User: The target is precorrin-2 dehydrogenase from Eubacteriales.

Target sequence: MDCTAYRFPLFIDLHGKKAVIVGGGKIALRRAEVCLAFGAEVTIIAPECEAVPQGAAFLQRPYEEGDLQGAFLAVAATNRREVNAQVGREARDAGIFVSVADRKEESTFFFPAVCTGSGLVAGVVSQGSEHKKTAAAAKKIRAVLEGIE

Starting minibinder: GLDPELERLLRRLYREAVRTGDYKKFRKQMDDILDENYEANDSYSDLYALANELKKKAEKLEAKQ

This is the structural model for those sequences.
């Protein structure tokens, strides 16, 4: 099997790790929620955010150079290309894992479809163009995990 | 690559927004589509980029009204 086109799966312990989420829209918030669910210390940075998840810190302002200091991972999920590019660049330069929502080529990690059940965790990703397969697989995997006793 | 059905949908909604001038509805439609596809779409970055491109074009047209 040739796996050179595949993304390598890792399971990371996020407890005590700082996650910086840049953006206040629904996608940024869903990423923040996943990080919180896995124990990360989450900071959201955005000019506006109406539904800050419980447990996240919120900096109500635009992203500023240096905002990633101390971060283990970052997420750039704004509607502004230039901000997302800046976050991606600063993260890569500092060796911080980054997900750039509007440019997968600028990302150094990729959120999977997360499936949990019965004390187990599974993740599903693909190489970028198999979106329907990933969604269908995640649904089936969630059902399987829920059925394990 | 971006799912052709999703690309066609986004571009059709943009054309409808231009025809009707209802750019608030268009932005909501874009956000709803992004929300519906965020977890299940491995090519989400392409979808996100196109939606933002179209929203930016719509903003320019709206400003000319």

The structures and binding effects here are model predictions, so experiments might show something different. What does Y48F do?

Reply: Y48F is predicted to improve binding and becomes the incumbent. In binder helix 3, Y48 lies against target I27, A77, T78, A101 and D102, hydrogen-bonding to the backbone of A77 and T78. Phenylalanine keeps the packing without those bonds, while binder N52 gains one to the T78 backbone. This largely nonpolar site seems to value the ring more than the hydroxyl.

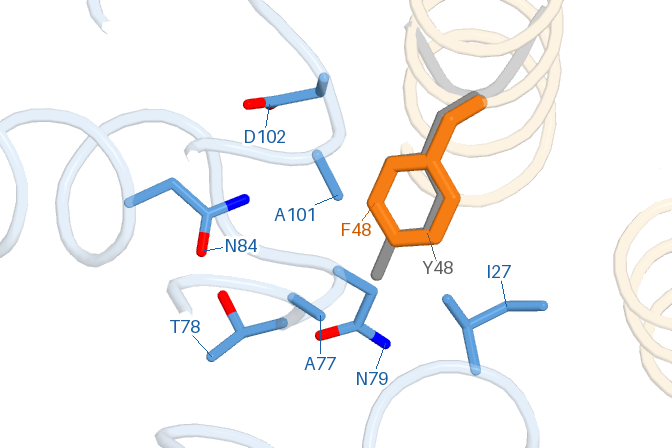
Y48F, with the old side chain gray, the new one orange, and target residues including I27, A77, T78 and A101 blue. The close-ups each come from a single predicted structure, whose polar contacts are dashed; some don't hold up in repeat predictions, and the text doesn't count them.

User: What about K56N?

Reply: Predicted binding is essentially unchanged, so the incumbent stays. K56, in helix 3, has no stable target contact. Asparagine hydrogen-bonds to the backbone of target N79, but may gain little over bonding to water.

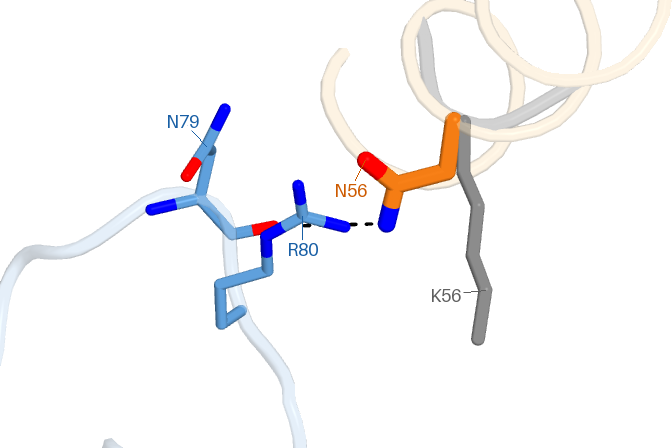
K56N beside target N79 and R80.

User: How does D35M fare?

Reply: It is predicted to improve binding and is carried forward. In helix 2, D35 touches target K26 and forms a salt bridge with R30. Methionine gives up the bridge and packs against K26, I27 and R30. Lysine and arginine have long hydrocarbon stems, which may explain why a flexible nonpolar residue suits this positive patch.

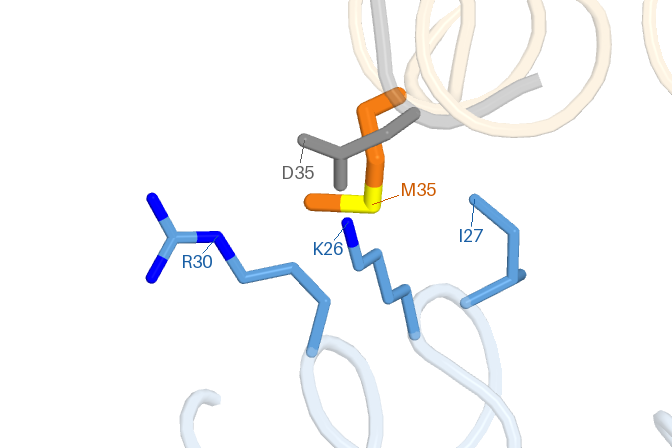
D35M with target K26, I27 and R30.

User: And Y38R?

Reply: This mutation is predicted to impair binding and is dropped. Y38, in the loop after helix 2, rests on target I27 and R30. Arginine retains a backbone hydrogen bond to target R31 but loses that packing and brings a positive charge near R30, probably adding repulsion.

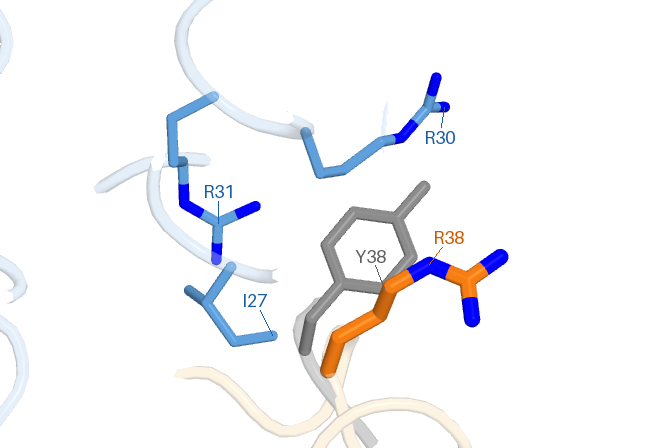
Y38R near target I27, R30 and R31.

User: What happens with E5D/L34A?

Reply: The pair is predicted to impair binding, so neither is kept. Shortening E5 in helix 1 removes its salt bridge to target K132. In helix 2, A34 still touches target I27 but offers less surface than leucine. Either change could be responsible.

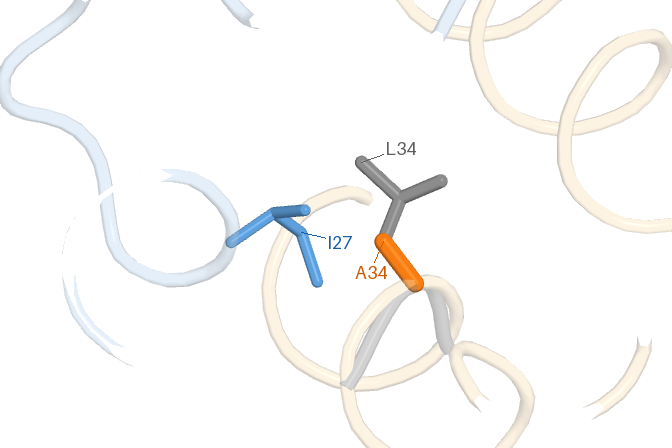
L34A beside target I27.

User: What does L6Q/N52L do?

Reply: It leaves predicted binding about level, and the incumbent stands. In helix 1, Q6 only grazes target H131, where leucine packs. In helix 3, L52 loses asparagine's hydrogen bond to the target T78 backbone, keeps contact with N79 and adds D102. Losses and gains may cancel, but this trial cannot separate them.

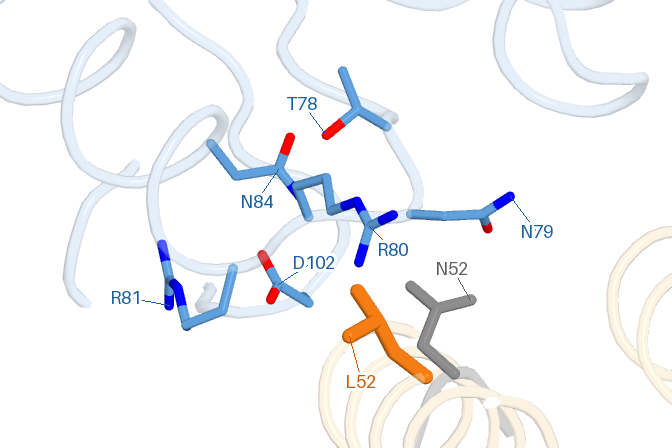
N52L among target residues including T78, N79 and D102.

User: How about Y38Q?

Reply: Y38Q is predicted to impair binding, and tyrosine stays. Glutamine still meets target R30 but loses the I27 contact and the backbone hydrogen bond to R31. Since neutral and positive replacements both fall short, the ring's packing probably matters.

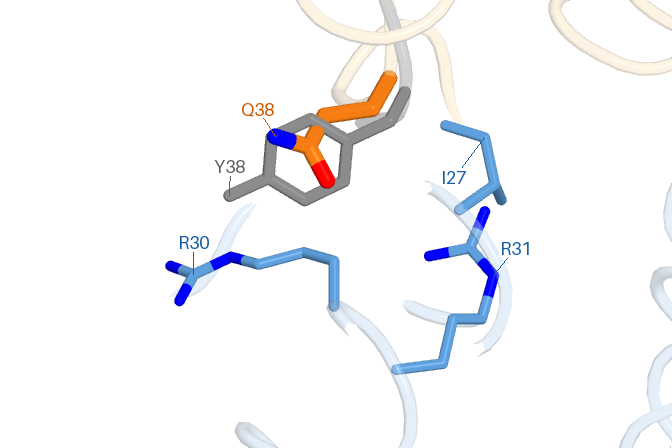
Y38Q with target I27, R30 and R31.

User: What follows from F48E?

Reply: It is predicted to impair binding severely and is discarded. F48 nestles among target I27, A77, T78, A101 and D102, whereas the variant cannot be placed reliably on the target. A likely cause is replacing a well-packed ring with a negative charge, especially beside D102.

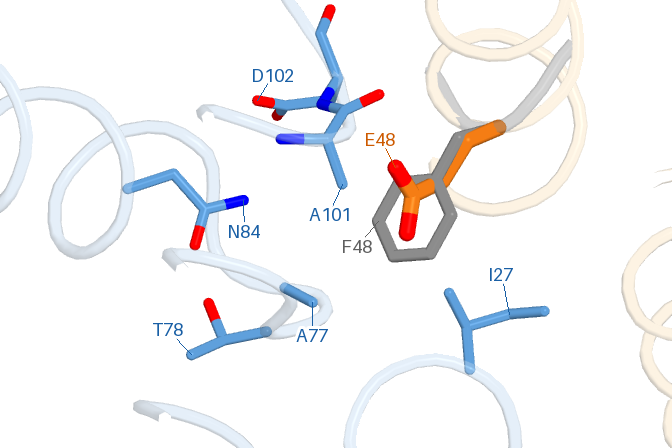
F48E laid onto the earlier design's pose, near target I27, A77, T78, A101 and D102.

User: And L34K/A49T?

Reply: Together they are predicted to impair binding greatly, and both are dropped. In the incumbent, L34 packs against target I27, while A49 in helix 3 brushes target D102. The variant has no dependable bound arrangement. Lysine may disrupt nonpolar packing, or branched threonine may suit the helix poorly, but neither effect is isolated.

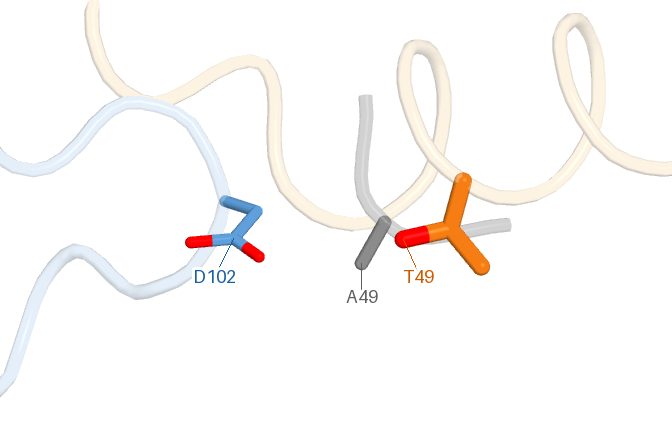
A49T beside target D102.

User: What is the effect of D42L?

Reply: D42L is predicted to impair binding, so aspartate remains. In helix 3, D42 forms a salt bridge with target R7, touches Q127 and G128, and hydrogen-bonds to the G128 backbone. Leucine lies against target R7, F110, V125 and Q127, but that packing apparently cannot repay the lost polar interactions.

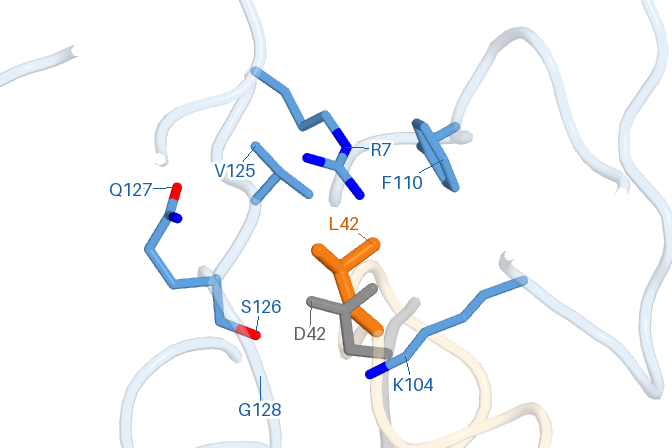
D42L among target residues including R7, F110, V125, Q127 and G128.

User: How does L34Y compare?

Reply: It is predicted to impair binding sharply and is not kept. Tyrosine touches target I27 as leucine does, but neighboring binder M35 loses its contacts with target I27 and R30. The larger ring may displace this part of helix 2, suggesting that leucine's size and shape matter.

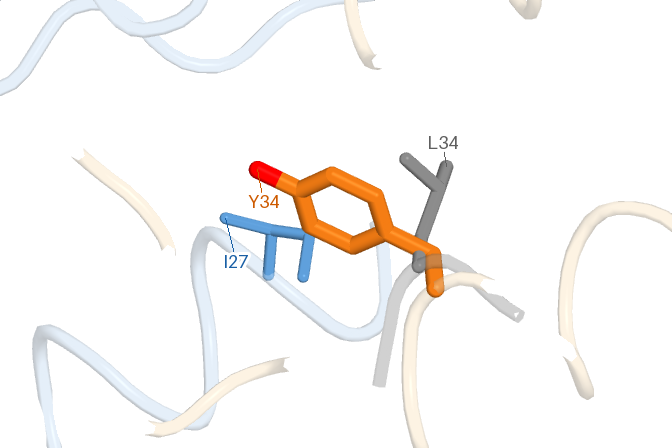
L34Y next to target I27.

User: What about D42G/S45A?

Reply: This combination is predicted to impair binding heavily, leaving the incumbent in place. D42 bonds to target R7 and G128, while S45, also in helix 3, touches target D102, R103 and K104 and hydrogen-bonds to the K104 backbone. No reliable placement emerges for the variant. Both polar side chains are gone, and glycine may loosen the helix, so the blame cannot be divided.

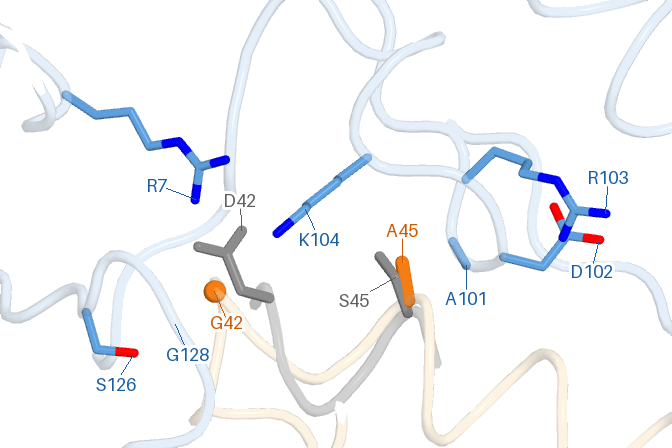
D42G/S45A with target residues including R7, D102, K104 and G128.

User: What does Y44F do?

Reply: Y44F is predicted to improve binding and joins the incumbent. Either ring at this helix 3 position packs against target I27, and a few contacts elsewhere disappear, so the contacts do not explain the gain. Possibly the hydroxyl is costly to shield from water.

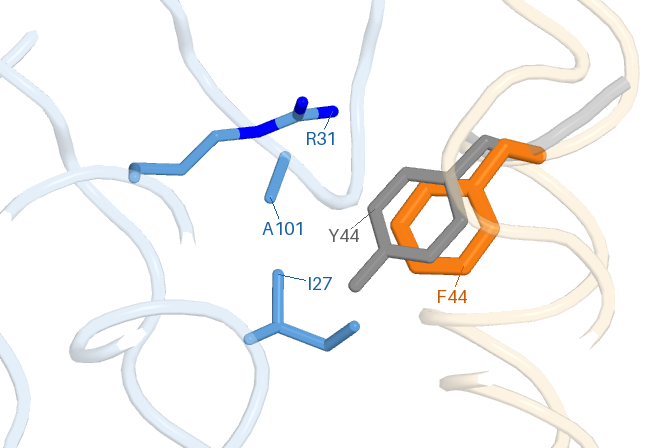
Y44F near target I27, R31 and A101.

User: And M35A/N41Y?

Reply: These mutations are predicted to impair binding and are set aside. Alanine only skims target K26 and R30, where methionine packs. In helix 3, position 41 exchanges target V125 for A113 and T134. Lost methionine packing is a plausible cause, though tyrosine's bulk could contribute.

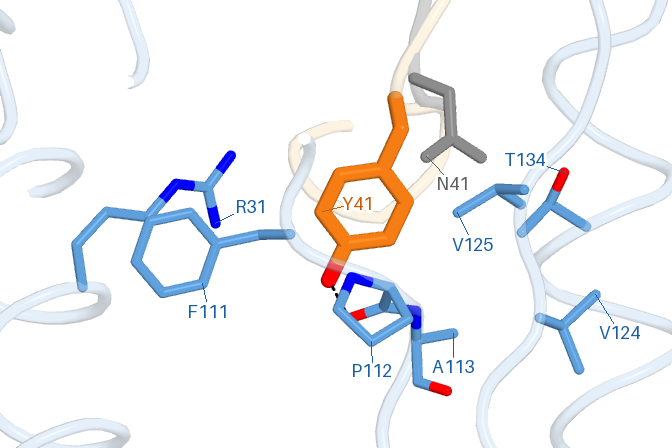
N41Y among target residues including A113, V125 and T134.

User: How does N41E fare?

Reply: Predicted binding hardly moves, so asparagine stays. Glutamate trades the target V125 contact for packing against F110 and a salt bridge with R31. The cost of stripping water from the charges may offset their attraction.

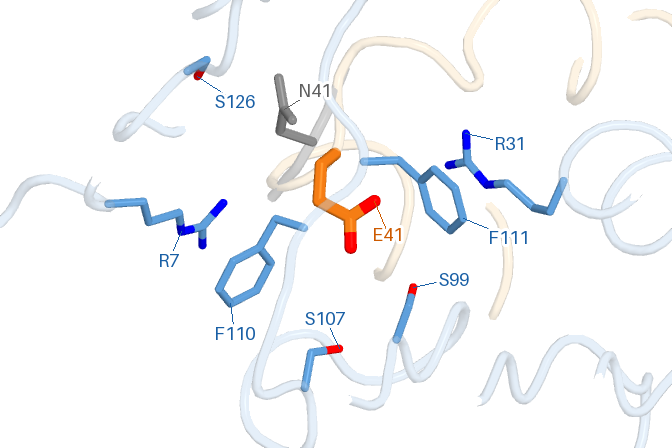
N41E with target residues including R31 and F110.

User: What happens with N37S?

Reply: N37S is predicted to impair binding and is rejected. Both residues at this helix 2 position only graze target H131. However, binder Y38 leaves target I27, R30 and R31 for A113, T134 and A135. N37 may therefore help indirectly, by positioning the neighboring ring.

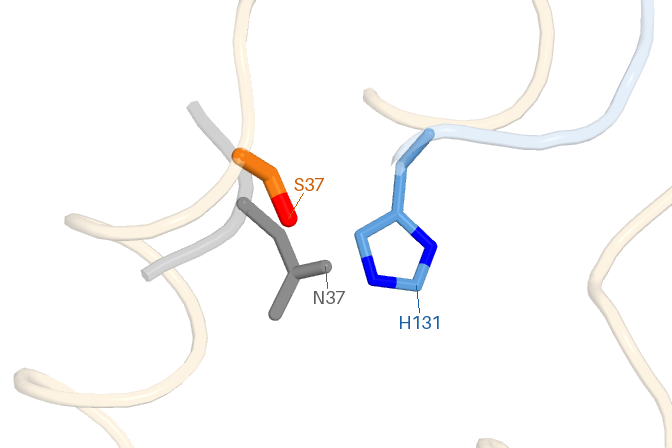
N37S beside target H131.

User: What about G1T?

Reply: No appreciable change in binding is predicted, and glycine is retained. Either residue at the binder's tip makes only glancing contact with target K104 and S129, consistent with a peripheral role.

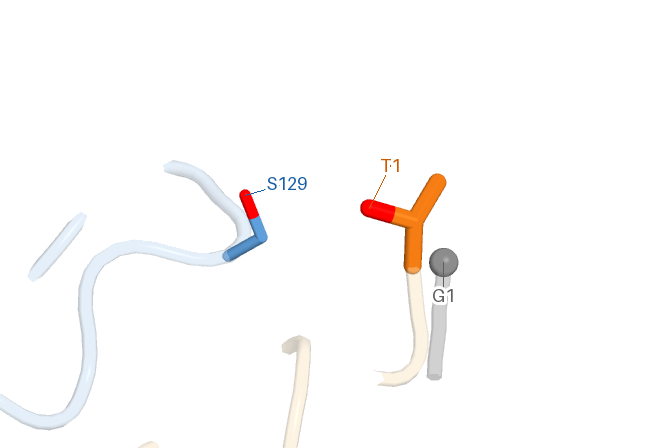
G1T near target S129.

User: And S43Y?

Reply: Binding is predicted to stay much the same, so the incumbent holds. This helix 3 position switches from target S129 to H131, while binder Y38 loses target I27. The larger side chain seems to exchange contacts without a net benefit.

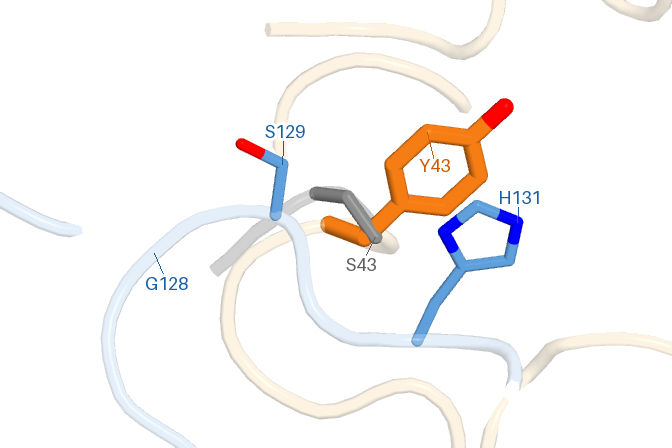
S43Y with target G128, S129 and H131.

User: What does S45H/K56N do?

Reply: The pair is predicted to improve binding, and both are adopted. Histidine keeps serine's contacts with target D102, R103 and K104 and also reaches A101 and F110. N56 hydrogen-bonds to the target N79 backbone, where lysine has no lasting contact, while binder N52 loses its bond to target T78. K56N alone is neutral on an earlier incumbent, which points toward histidine's broader packing, though the two could act together.

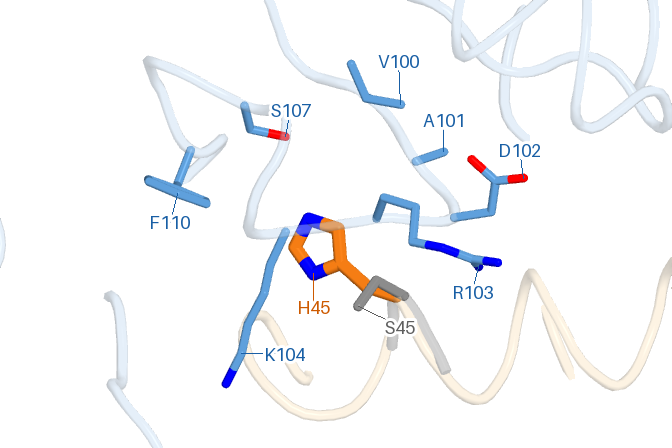
S45H among target residues including A101, D102, R103, K104 and F110.

User: Which design is best overall?

Reply: The incumbent carrying D35M/Y44F/S45H/Y48F/K56N, a set predicted to improve binding greatly over the start.

Its sequence: GLDPELERLLRRLYREAVRTGDYKKFRKQMDDILMENYEANDSFHDLFALANELKNKAEKLEAKQ

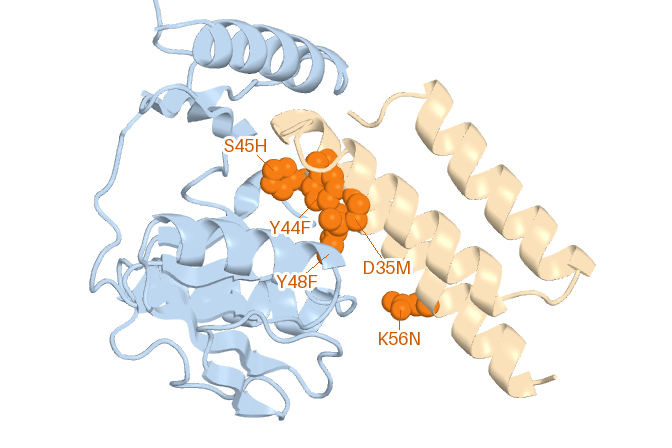
The whole final complex, with the target pale blue, the binder pale orange and side chains that differ from the start as orange spheres.

User: What does this target want from a binder?

Reply: The predictions favor nonpolar packing around target I27, with phenylalanine at binder positions 44 and 48, leucine at 34 and tyrosine at 38. Methionine at 35 extends that surface over target K26 and R30. They also favor aspartate at 42, paired with target R7 and K104 and the G128 backbone, and histidine at 45 reaching target A101 and F110, at least alongside binder N56. Asparagine at 37 appears to play a supporting role.

They disfavor a negative charge at 48, a bulky ring at 34, long polar replacements for the ring at 38, and trading the polar bonds at 42 for nonpolar contact. An added hydrogen bond or salt bridge alone, as at 56 or 41, brings little predicted benefit.